Swapping residues in a minibinder against a bacterial replication protein

The target is a bacterial replication protein, or possibly one domain of it: MNALLMAMCFYYDPLSNKVLRSLREIALECGLATKSLSGEVSITRAIRALESLEKDFEFVACSSDCYSTAEIFFTPKLFEFLGVFPLSLSEARLKCLAAKNSGRESAADII

The starting minibinder is: NEENETEEEKRKRKMLEMLEAARGALSENLTYVLMKAANGVSPAEERKQRIKYRKMLKEAKKLQ

A model of the two together, with the target as the first chain:
């Protein structure tokens, strides 16, 4: 659960409010993927962790109960738990939108 | 109507305790991501933060 949430935070996009990686990609990175002898990858542990984050803690909202393909959104409860104030989040989103509107896709490209 | 804690409430409390142990690292990670999105970061700073992220992820894996 902690590793899953860590990776989701790292790939979070404040403009869309979504995690920009699939649960499969995150599960592989977190060590929650199990490989069979045939080479099939199971992410059952990641699915159960994501379900708990949604249903037990309300830290995420998923676009469907098919967690393997669902879009993953962050909730106000998660931000409150992590100590991210609503004003700080709103300011980050406004700055990000302002940079996009000025035609700057990435400030890193300037460096 | 009992004042007893359900089995589900006990499980949630135990899982919350595990999340609290990682709360500081999770908060630091999300704060970096918000700052990066708002202001951008240099390639050198992004490399440092990816290294830090991998260390925090390794620690989080130990608690699973």
């Amino acid at each position: 659960m902690n590793a899953l949430l860590m990776a989701m935070c790292f790939y979070y996009d404040p403009l869309s409010n979504k995690v920009l990686r699939s649960l499969r990609e995150i599960a592989l990175e977190c060590g929650l993927a199990t490989k069979s002898l045939s080479g099939e990858v199971s992410i059952t542990r990641a699915i159960r962790a994501l379900e708990s984050l949604e249903k037990d803690f309300e830290f995420v909202a998923c676009s469907s109960d098919c967690y393997s393909t669902a879009e993953i959104f962050f909730t106000p409860k998660l931000f409150e738990f992590l100590g991210v104030f609503p004003l700080s989040l709103s300011e980050a989103r406004l700055k990000c939108l302002a940079a996009k509107n000025s035609g700057r896709e990435s400030a890193a490209d300037i460096i | 109507n009992e004042e007893n804690e359900t089995e589900e409430e006990k499980r949630k409390r135990k899982m919350l305790e595990m999340l609290e142990a990682a709360r500081g690292a999770l908060s630091e990670n999300l704060t970096y991501v918000l700052m990066k999105a708002a202001n951008g970061v240099s390639p050198a700073e992004e490399r440092k933060q990816r290294i830090k992220y991998r260390k925090m992820l390794k620690e989080a894996k130990k608690l699973q």

Everything said here about binding, structures and outcomes alike, is computed and has not been measured.

What happens when binder Arg23, in the first helix, changes to Ala? The modelled interface holds about level. Arg23 rests against target Phe81 and hydrogen bonds to its backbone. Alanine loses the bond but still meets Phe81, which suggests that the bond adds little. The starting design remains the incumbent, the best so far and the basis for the next step.

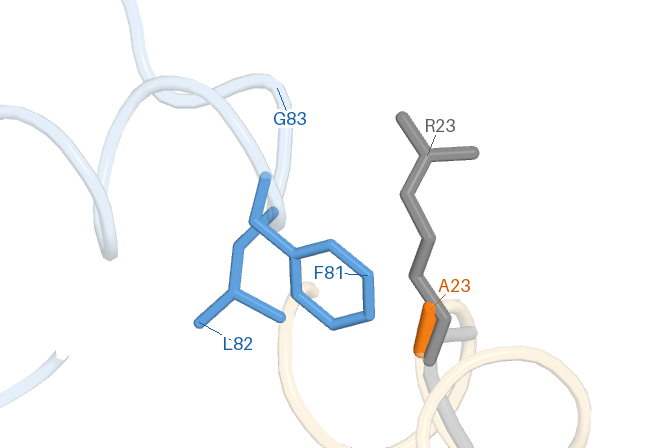
Binder Arg23 to Ala beside target Phe81, Leu82 and Gly83, with the old side chain gray, the new one orange and the target's residues blue. Throughout, dashed lines are the polar contacts of just the one model drawn; the description keeps to bonds found in a majority of the models.

How does the binder respond to Leu19 to Ser, a turn earlier in that helix? The swap is predicted to destabilize the complex. Leucine sits against target Met1, Phe57 and Phe81, whereas serine finds no lasting partner, and binder Lys12, Leu16 and Met18 lose contacts too. A small polar group probably leaves this greasy patch uncovered. Leu19 stays.

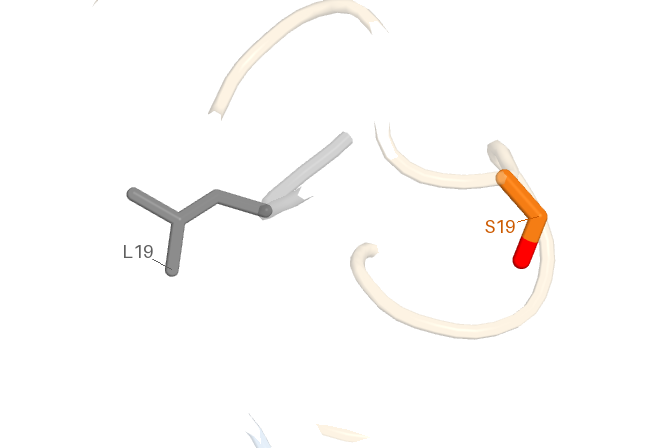
Binder Leu19 to Ser, with the old binder superimposed on the new pose.

What does binder Ser27 to Leu do, midway along the first helix? The modelled interface improves, and this design becomes the incumbent. Serine touches target Leu82 and hydrogen bonds to its backbone, while leucine only grazes Leu82, Gly83 and Val84. Elsewhere, binder Lys12 trades a backbone hydrogen bond for a salt bridge with target Asp56, and binder Tyr32 and Leu34 reach target Phe10 and Ala92, respectively. The benefit may be indirect, since leucine's own light contacts hardly explain it.

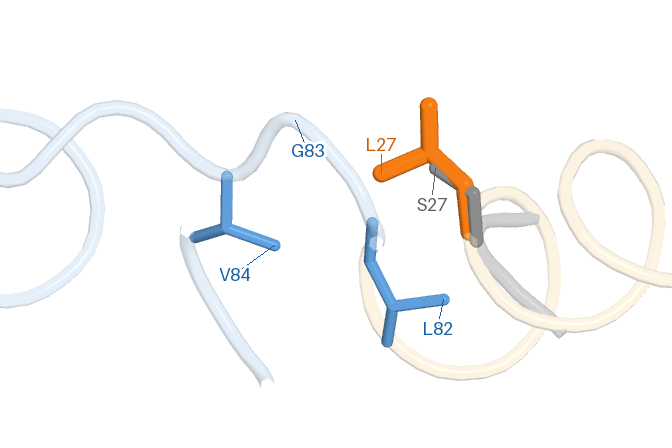
Binder Ser27 to Leu beside target Leu82, Gly83 and Val84.

In the binder's second helix, what comes of Leu57 to Ile? The modelled interface deteriorates, so leucine is retained. Both isomers meet target Ala3 and Met6, but isoleucine touches Cys30 in place of Glu29. Binder Asn29 also loses its packing against target Met6, although binder Arg50 gains a hydrogen bond to target Tyr11. Isoleucine branches next to the backbone, which may suit both the helix and this niche less well.

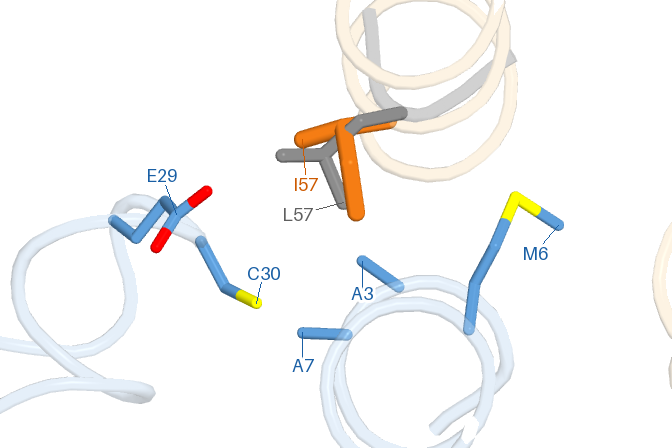
Binder Leu57 to Ile among target Ala3, Met6, Ala7, Glu29 and Cys30.

A turn further on, what is the effect of binder Lys61 to Gly? It is predicted to destabilize the complex and is dropped. Lysine hydrogen bonds to the backbone of target Glu29 and lies against Cys30, whereas glycine merely brushes Ala3. Binder Tyr32 also parts from target Phe10. Losing the lysine's hold is a likely cause, and glycine's flexibility may loosen the helix as well.

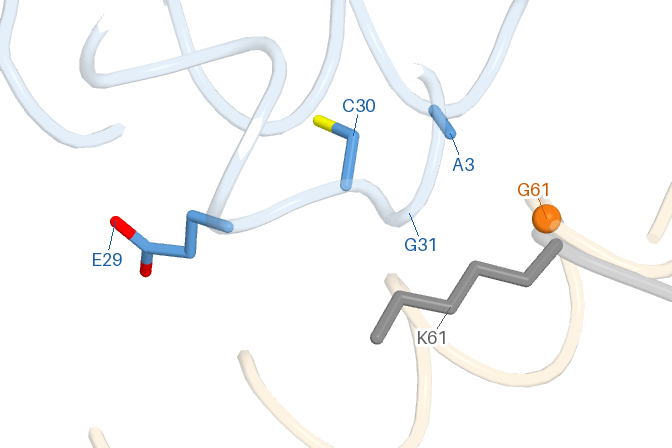
Binder Lys61 to Gly near target Ala3, Glu29, Cys30 and Gly31.

What about binder Leu57 to Ala? The modelled interface deteriorates sharply, and the incumbent stands. Alanine gives up leucine's contacts with target Ala3 and Met6 and only skims Glu29 and Cys30. The first helix is affected too: binder Met15 and Leu19 pick up target Leu53, while binder Met18 loses its backbone hydrogen bond to target Asn2. Position 57 seems to need enough reach to keep the binder properly seated.

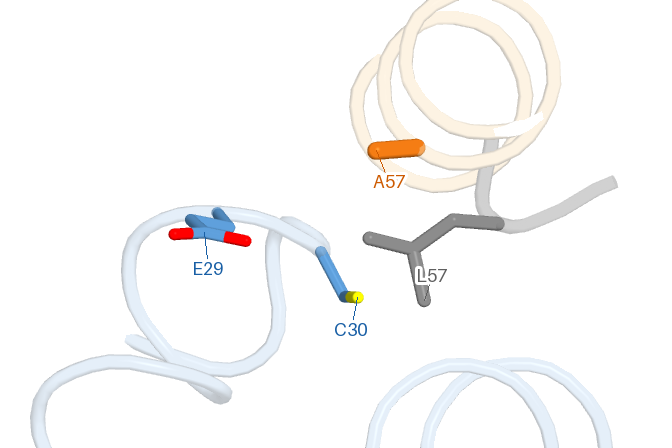
Binder Leu57 to Ala near target Glu29 and Cys30, with the old binder superimposed on the new pose.

How does binder Arg54 to Tyr fare, also in the second helix? The predicted stability of the complex is essentially unchanged. Arginine has no consistent target contact, and tyrosine only just reaches target Glu29, so the position appears peripheral. The incumbent keeps Arg54.

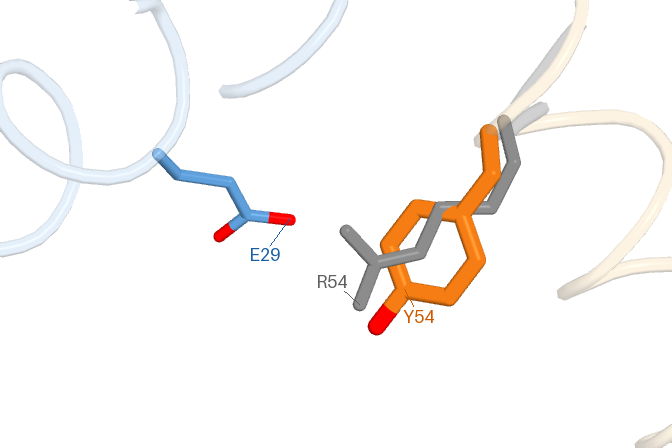
Binder Arg54 to Tyr beside target Glu29.

At the far end of the first helix, what follows from binder Ala38 to Val? The modelled interface is about as good as before, and the swap is not kept. Valine retains alanine's contacts with target Ala92 and Lys95 and adds Glu91, while binder Ala37 moves from target Pro14 to Ala92. There seems to be room for the extra bulk, but no reward for it.

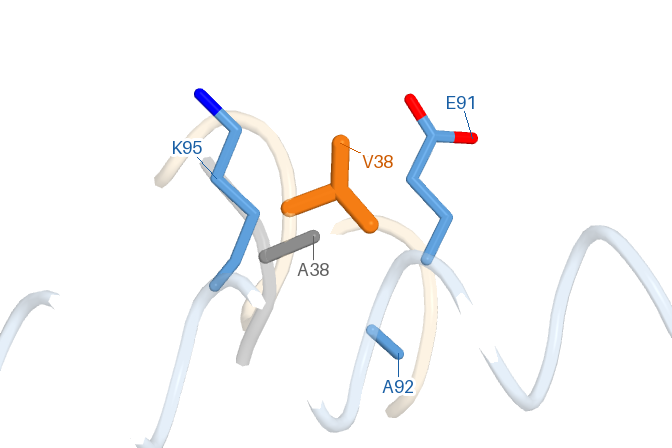
Binder Ala38 to Val beside target Glu91, Ala92 and Lys95.

What does binder Leu26 to Phe do in the middle of the first helix? This step is predicted to stabilize the complex and gives a new incumbent. The ring keeps leucine's contacts with target Leu5, Met6 and Leu82 and extends to Asn2. Binder Asn29 shifts its packing from target Met6 to Cys9, binder Leu57 loses Met6, and binder Arg50 hydrogen bonds to target Tyr11 while nearing the like-charged Arg21. A broad, flat side chain plausibly fills this hydrophobic site more fully.

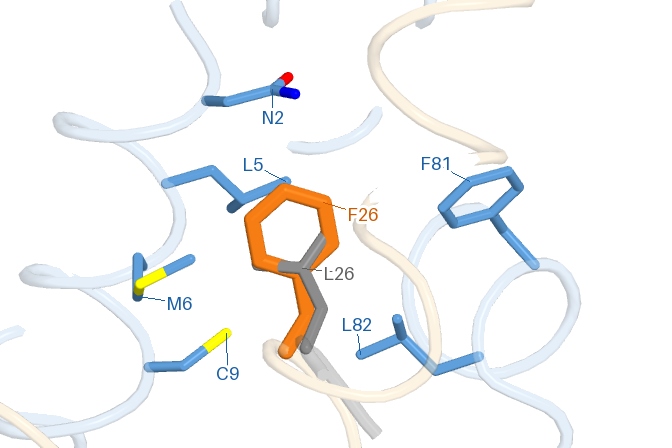
Binder Leu26 to Phe among target Asn2, Leu5, Met6, Cys9, Phe81 and Leu82.

What happens when the binder's first helix takes Met15 to Gln, Leu19 to Phe and Tyr32 to Phe together? The modelled interface improves, and all three swaps enter the incumbent. Gln15 keeps methionine's contact with target Phe57, adds Met1 and hydrogen bonds to Asn2. Phe19 holds leucine's partners, target Met1, Phe57 and Phe81, and also reaches Asn2, Leu5, Leu53 and Phe59. Phe32 lets go of target Phe10, which the tyrosine touches.

Elsewhere, binder Ala25 and Leu63 gain target Met6 and Asn2, respectively, and binder Asn29 loses its hydrogen bond to the Met6 backbone. Fuller packing of the aromatic pocket by Phe19 is an appealing explanation, but the swaps arrive together and none can be credited alone.

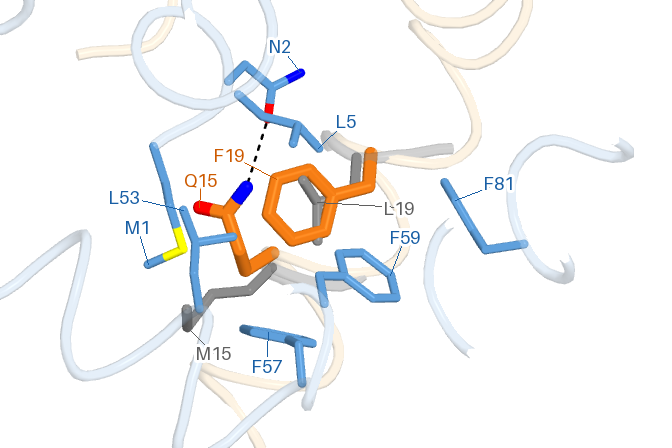
Binder Leu19 to Phe and Met15 to Gln among target Met1, Asn2, Leu5, Leu53, Phe57, Phe59 and Phe81.

Where does binder Arg23 to Lys lead? It leaves the modelled interface much as it is, and arginine stays. Lysine reproduces both the hydrogen bond to the backbone of target Phe81 and the packing against Phe81 and Leu82. With alanine also tolerated, this position looks undemanding.

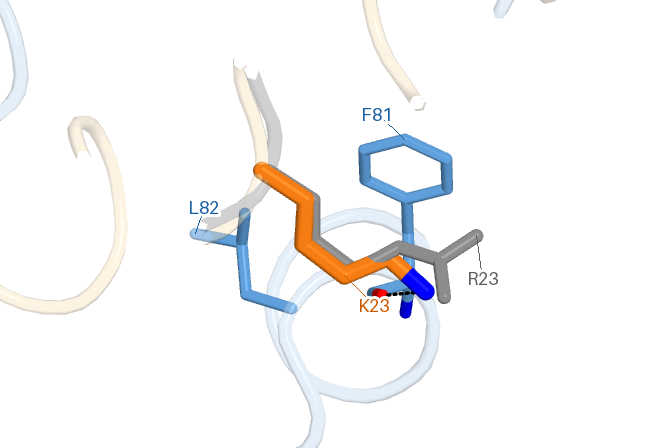
Binder Arg23 to Lys beside target Phe81 and Leu82.

At the binder's C-terminus, what is the result of Gln64 to Phe? The swap is predicted to destabilize the complex severely and is discarded. Glutamine hydrogen bonds to the backbone of target Cys30 and leans on Leu32. Phenylalanine settles on nothing, and neighbouring binder Leu63 loses target Asn2. The amide probably helps fasten the tail through a bond that the ring cannot make.

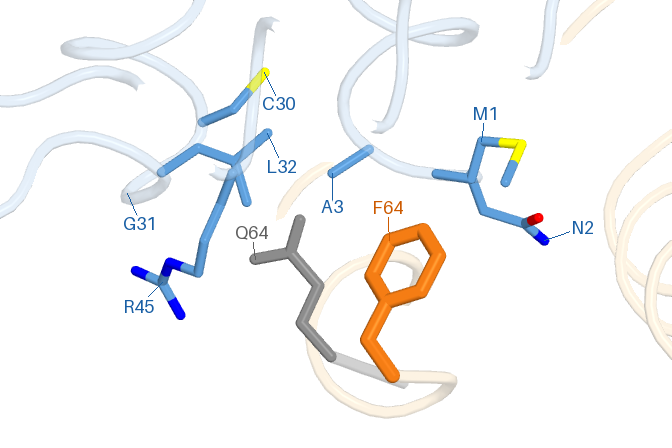
Binder Gln64 to Phe, with nearby target residues including Asn2, Cys30, Leu32 and Arg45.

How do Leu27 to Met, Leu34 to Met and Ala37 to Thr act together in the binder's first helix? The modelled interface deteriorates greatly, and none is adopted. Met27 loses leucine's contact with target Leu82 and only grazes Val84. Met34 keeps target Ala92 but exchanges Pro14 and Leu89 for Lys95, and Thr37 keeps target Cys96 but exchanges Pro14 for Ala99. The binder shifts on the target, and even its distant Lys12 and Gln15 lose contacts. Slipping off the Pro14 patch may matter, but the blame cannot be divided among the swaps.

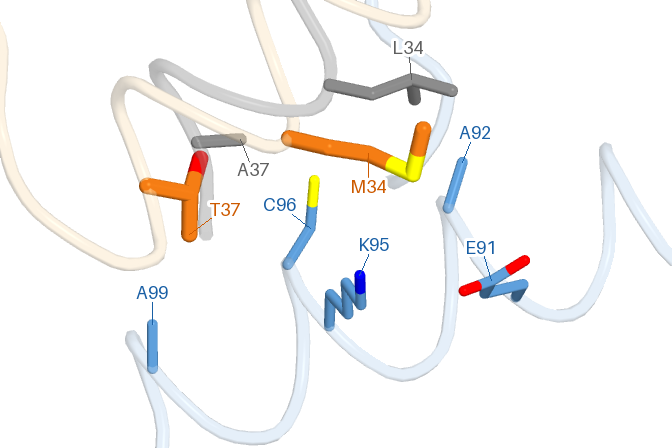
Binder Leu34 to Met and Ala37 to Thr near target Glu91, Ala92, Lys95, Cys96 and Ala99, with the old binder superimposed on the new pose.

What if the binder combines Gln15 to Asn in the first helix with Tyr53 to Arg and Leu63 to Lys in the second? The combination is predicted to destabilize the complex greatly, so the incumbent remains. The variant cannot be placed reliably, leaving no new contacts to interpret. In the incumbent, Tyr53 lies across target Met6, Ala7 and Phe10 and hydrogen bonds to Glu29, while binder Gln15 and Leu63 both engage target Asn2. Putting a charge where the ring sits could be costly, but either other swap may contribute.

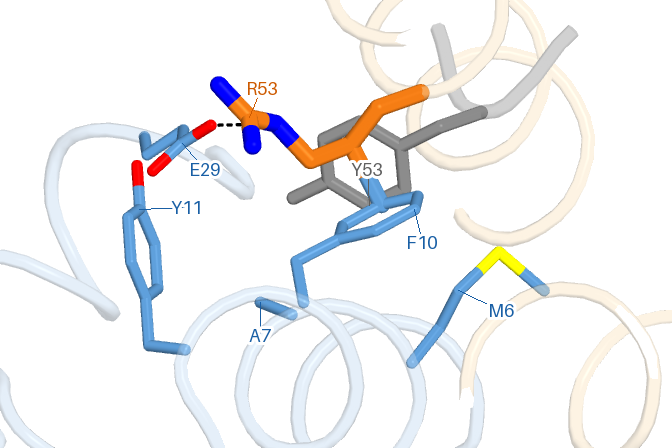
Binder Tyr53 to Arg with target Met6, Ala7, Phe10, Tyr11 and Glu29.

What comes of binder Phe26 to Met? The modelled interface deteriorates, and Phe26 is kept. Methionine meets the same target residues, Asn2, Leu5, Met6 and Leu82, yet binder Arg23 loses its hydrogen bond and binder Leu27 and Leu63 lose packing. Since phenylalanine also outperforms leucine here, a rigid ring may support the surrounding interface better than either aliphatic chain.

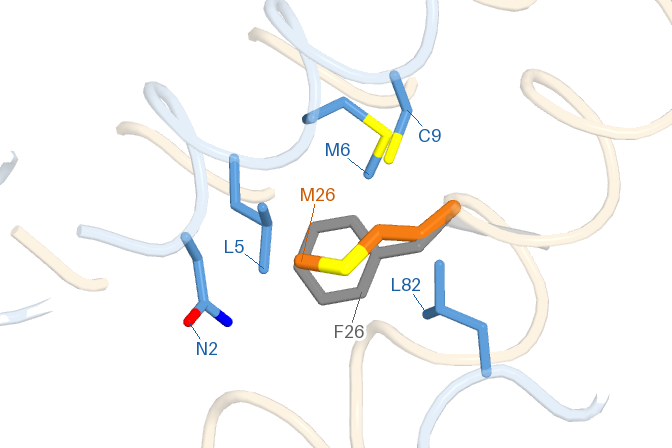
Binder Phe26 to Met among target Asn2, Leu5, Met6, Cys9 and Leu82.

A turn earlier, how does binder Ala22 to Val play out? It is predicted to destabilize the complex and is set aside. Either residue makes only glancing contact with target Asn2, but with valine, binder Leu63 loses Asn2 and binder Gln64 releases target Cys30 and Leu32. The branched side chain may nudge the end of the second helix away.

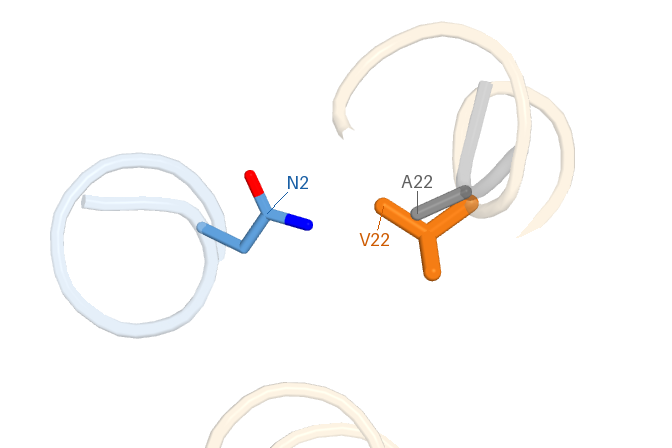
Binder Ala22 to Val beside target Asn2.

Back in the second helix, what does binder Leu57 to Met bring? Predicted stability stays about the same, and leucine remains. Methionine keeps target Ala3 and Met6 and touches Ala7 and Cys30 in place of Glu29, while binder Arg50 loses its bond to target Tyr11. Isoleucine also trades Glu29 for Cys30, so that exchange alone cannot explain its poorer showing. The position seems to want a long hydrophobic side chain without a branch next to the backbone.

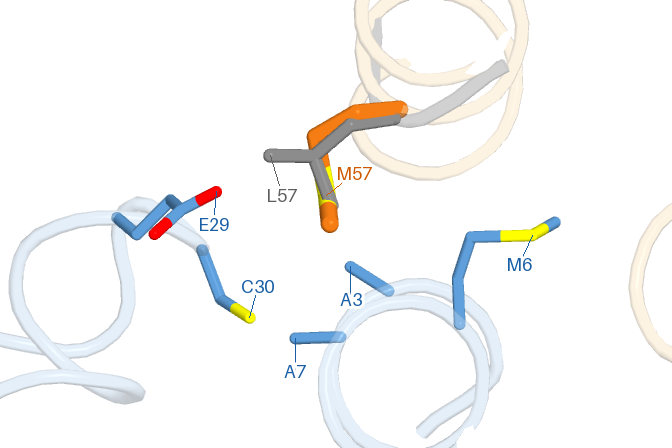
Binder Leu57 to Met among target Ala3, Met6, Ala7, Glu29 and Cys30.

What is the effect of binder Leu16 to Tyr, early in the first helix? The modelled interface shows no clear gain or loss, so the incumbent is unchanged. Leucine lightly touches target Phe57 and Phe81, and tyrosine lies more fully against both. The contacts do not explain why this earns nothing.

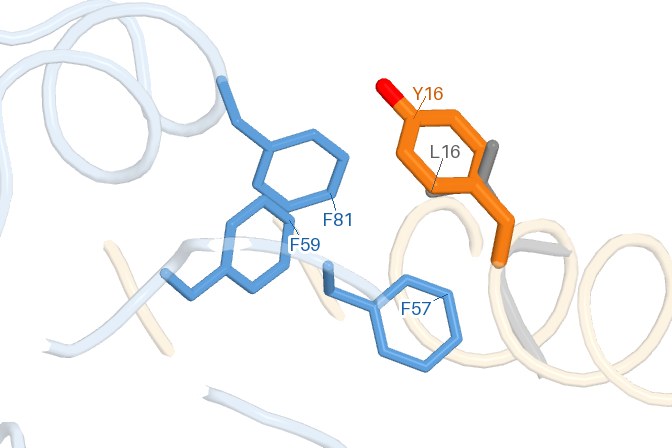
Binder Leu16 to Tyr beside target Phe57, Phe59 and Phe81.

How does binder Ala25 to Lys fare, further along that helix? The swap is predicted to be neutral and is not carried forward. Both side chains rest against target Met6, and no other contact changes. Lysine can presumably offer its hydrocarbon stem while keeping its charge in solvent.

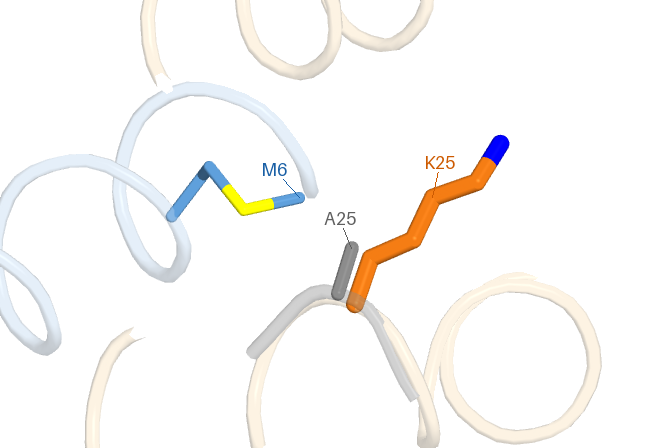
Binder Ala25 to Lys beside target Met6.

The best design overall is the incumbent carrying Met15 to Gln, Leu19 to Phe, Leu26 to Phe, Ser27 to Leu and Tyr32 to Phe. Its modelled interface improves greatly on the starting one and is predicted with confidence.

Its sequence is: NEENETEEEKRKRKQLEMFEAARGAFLENLTFVLMKAANGVSPAEERKQRIKYRKMLKEAKKLQ

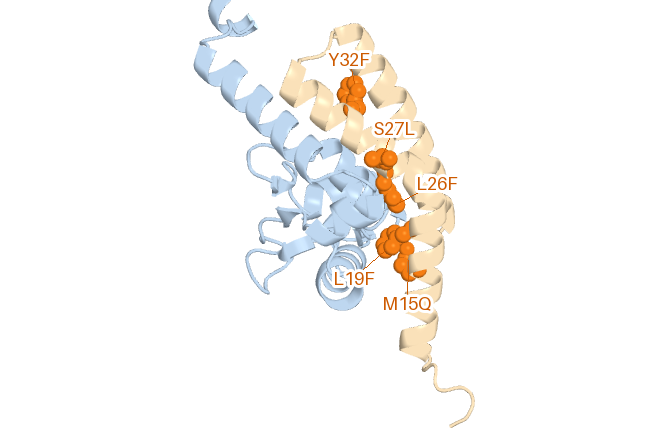
The whole final complex, with the target pale blue, the binder pale orange and the side chains that differ from the start as orange spheres.

For this target, the predictions favor a hydrophobic stripe along the binder's first helix. Binder Phe19 occupies the pocket around target Phe57 and Phe81, binder Phe26 covers target Leu5, Met6 and Leu82, and leucine is preferred to serine at 27. Binder Gln15 supplies a hydrogen bond to target Asn2, and binder Leu34 and Ala37 meet target Pro14, although these, like Phe19, are tested only in combinations. On the second helix and tail, the predictions favor leucine or methionine at 57, Lys61 and Gln64 for hydrogen bonds to the target backbone, and probably Tyr53 across target Met6 and Phe10.

They disfavor a small polar residue at binder position 19, valine at 22, methionine at 26, alanine or isoleucine at 57, glycine at 61 and phenylalanine at 64. Positions 16, 23, 25, 38 and 54 accept the swaps tried without benefit, so added bulk is expected to help mainly where the target offers a hydrophobic pocket to receive it.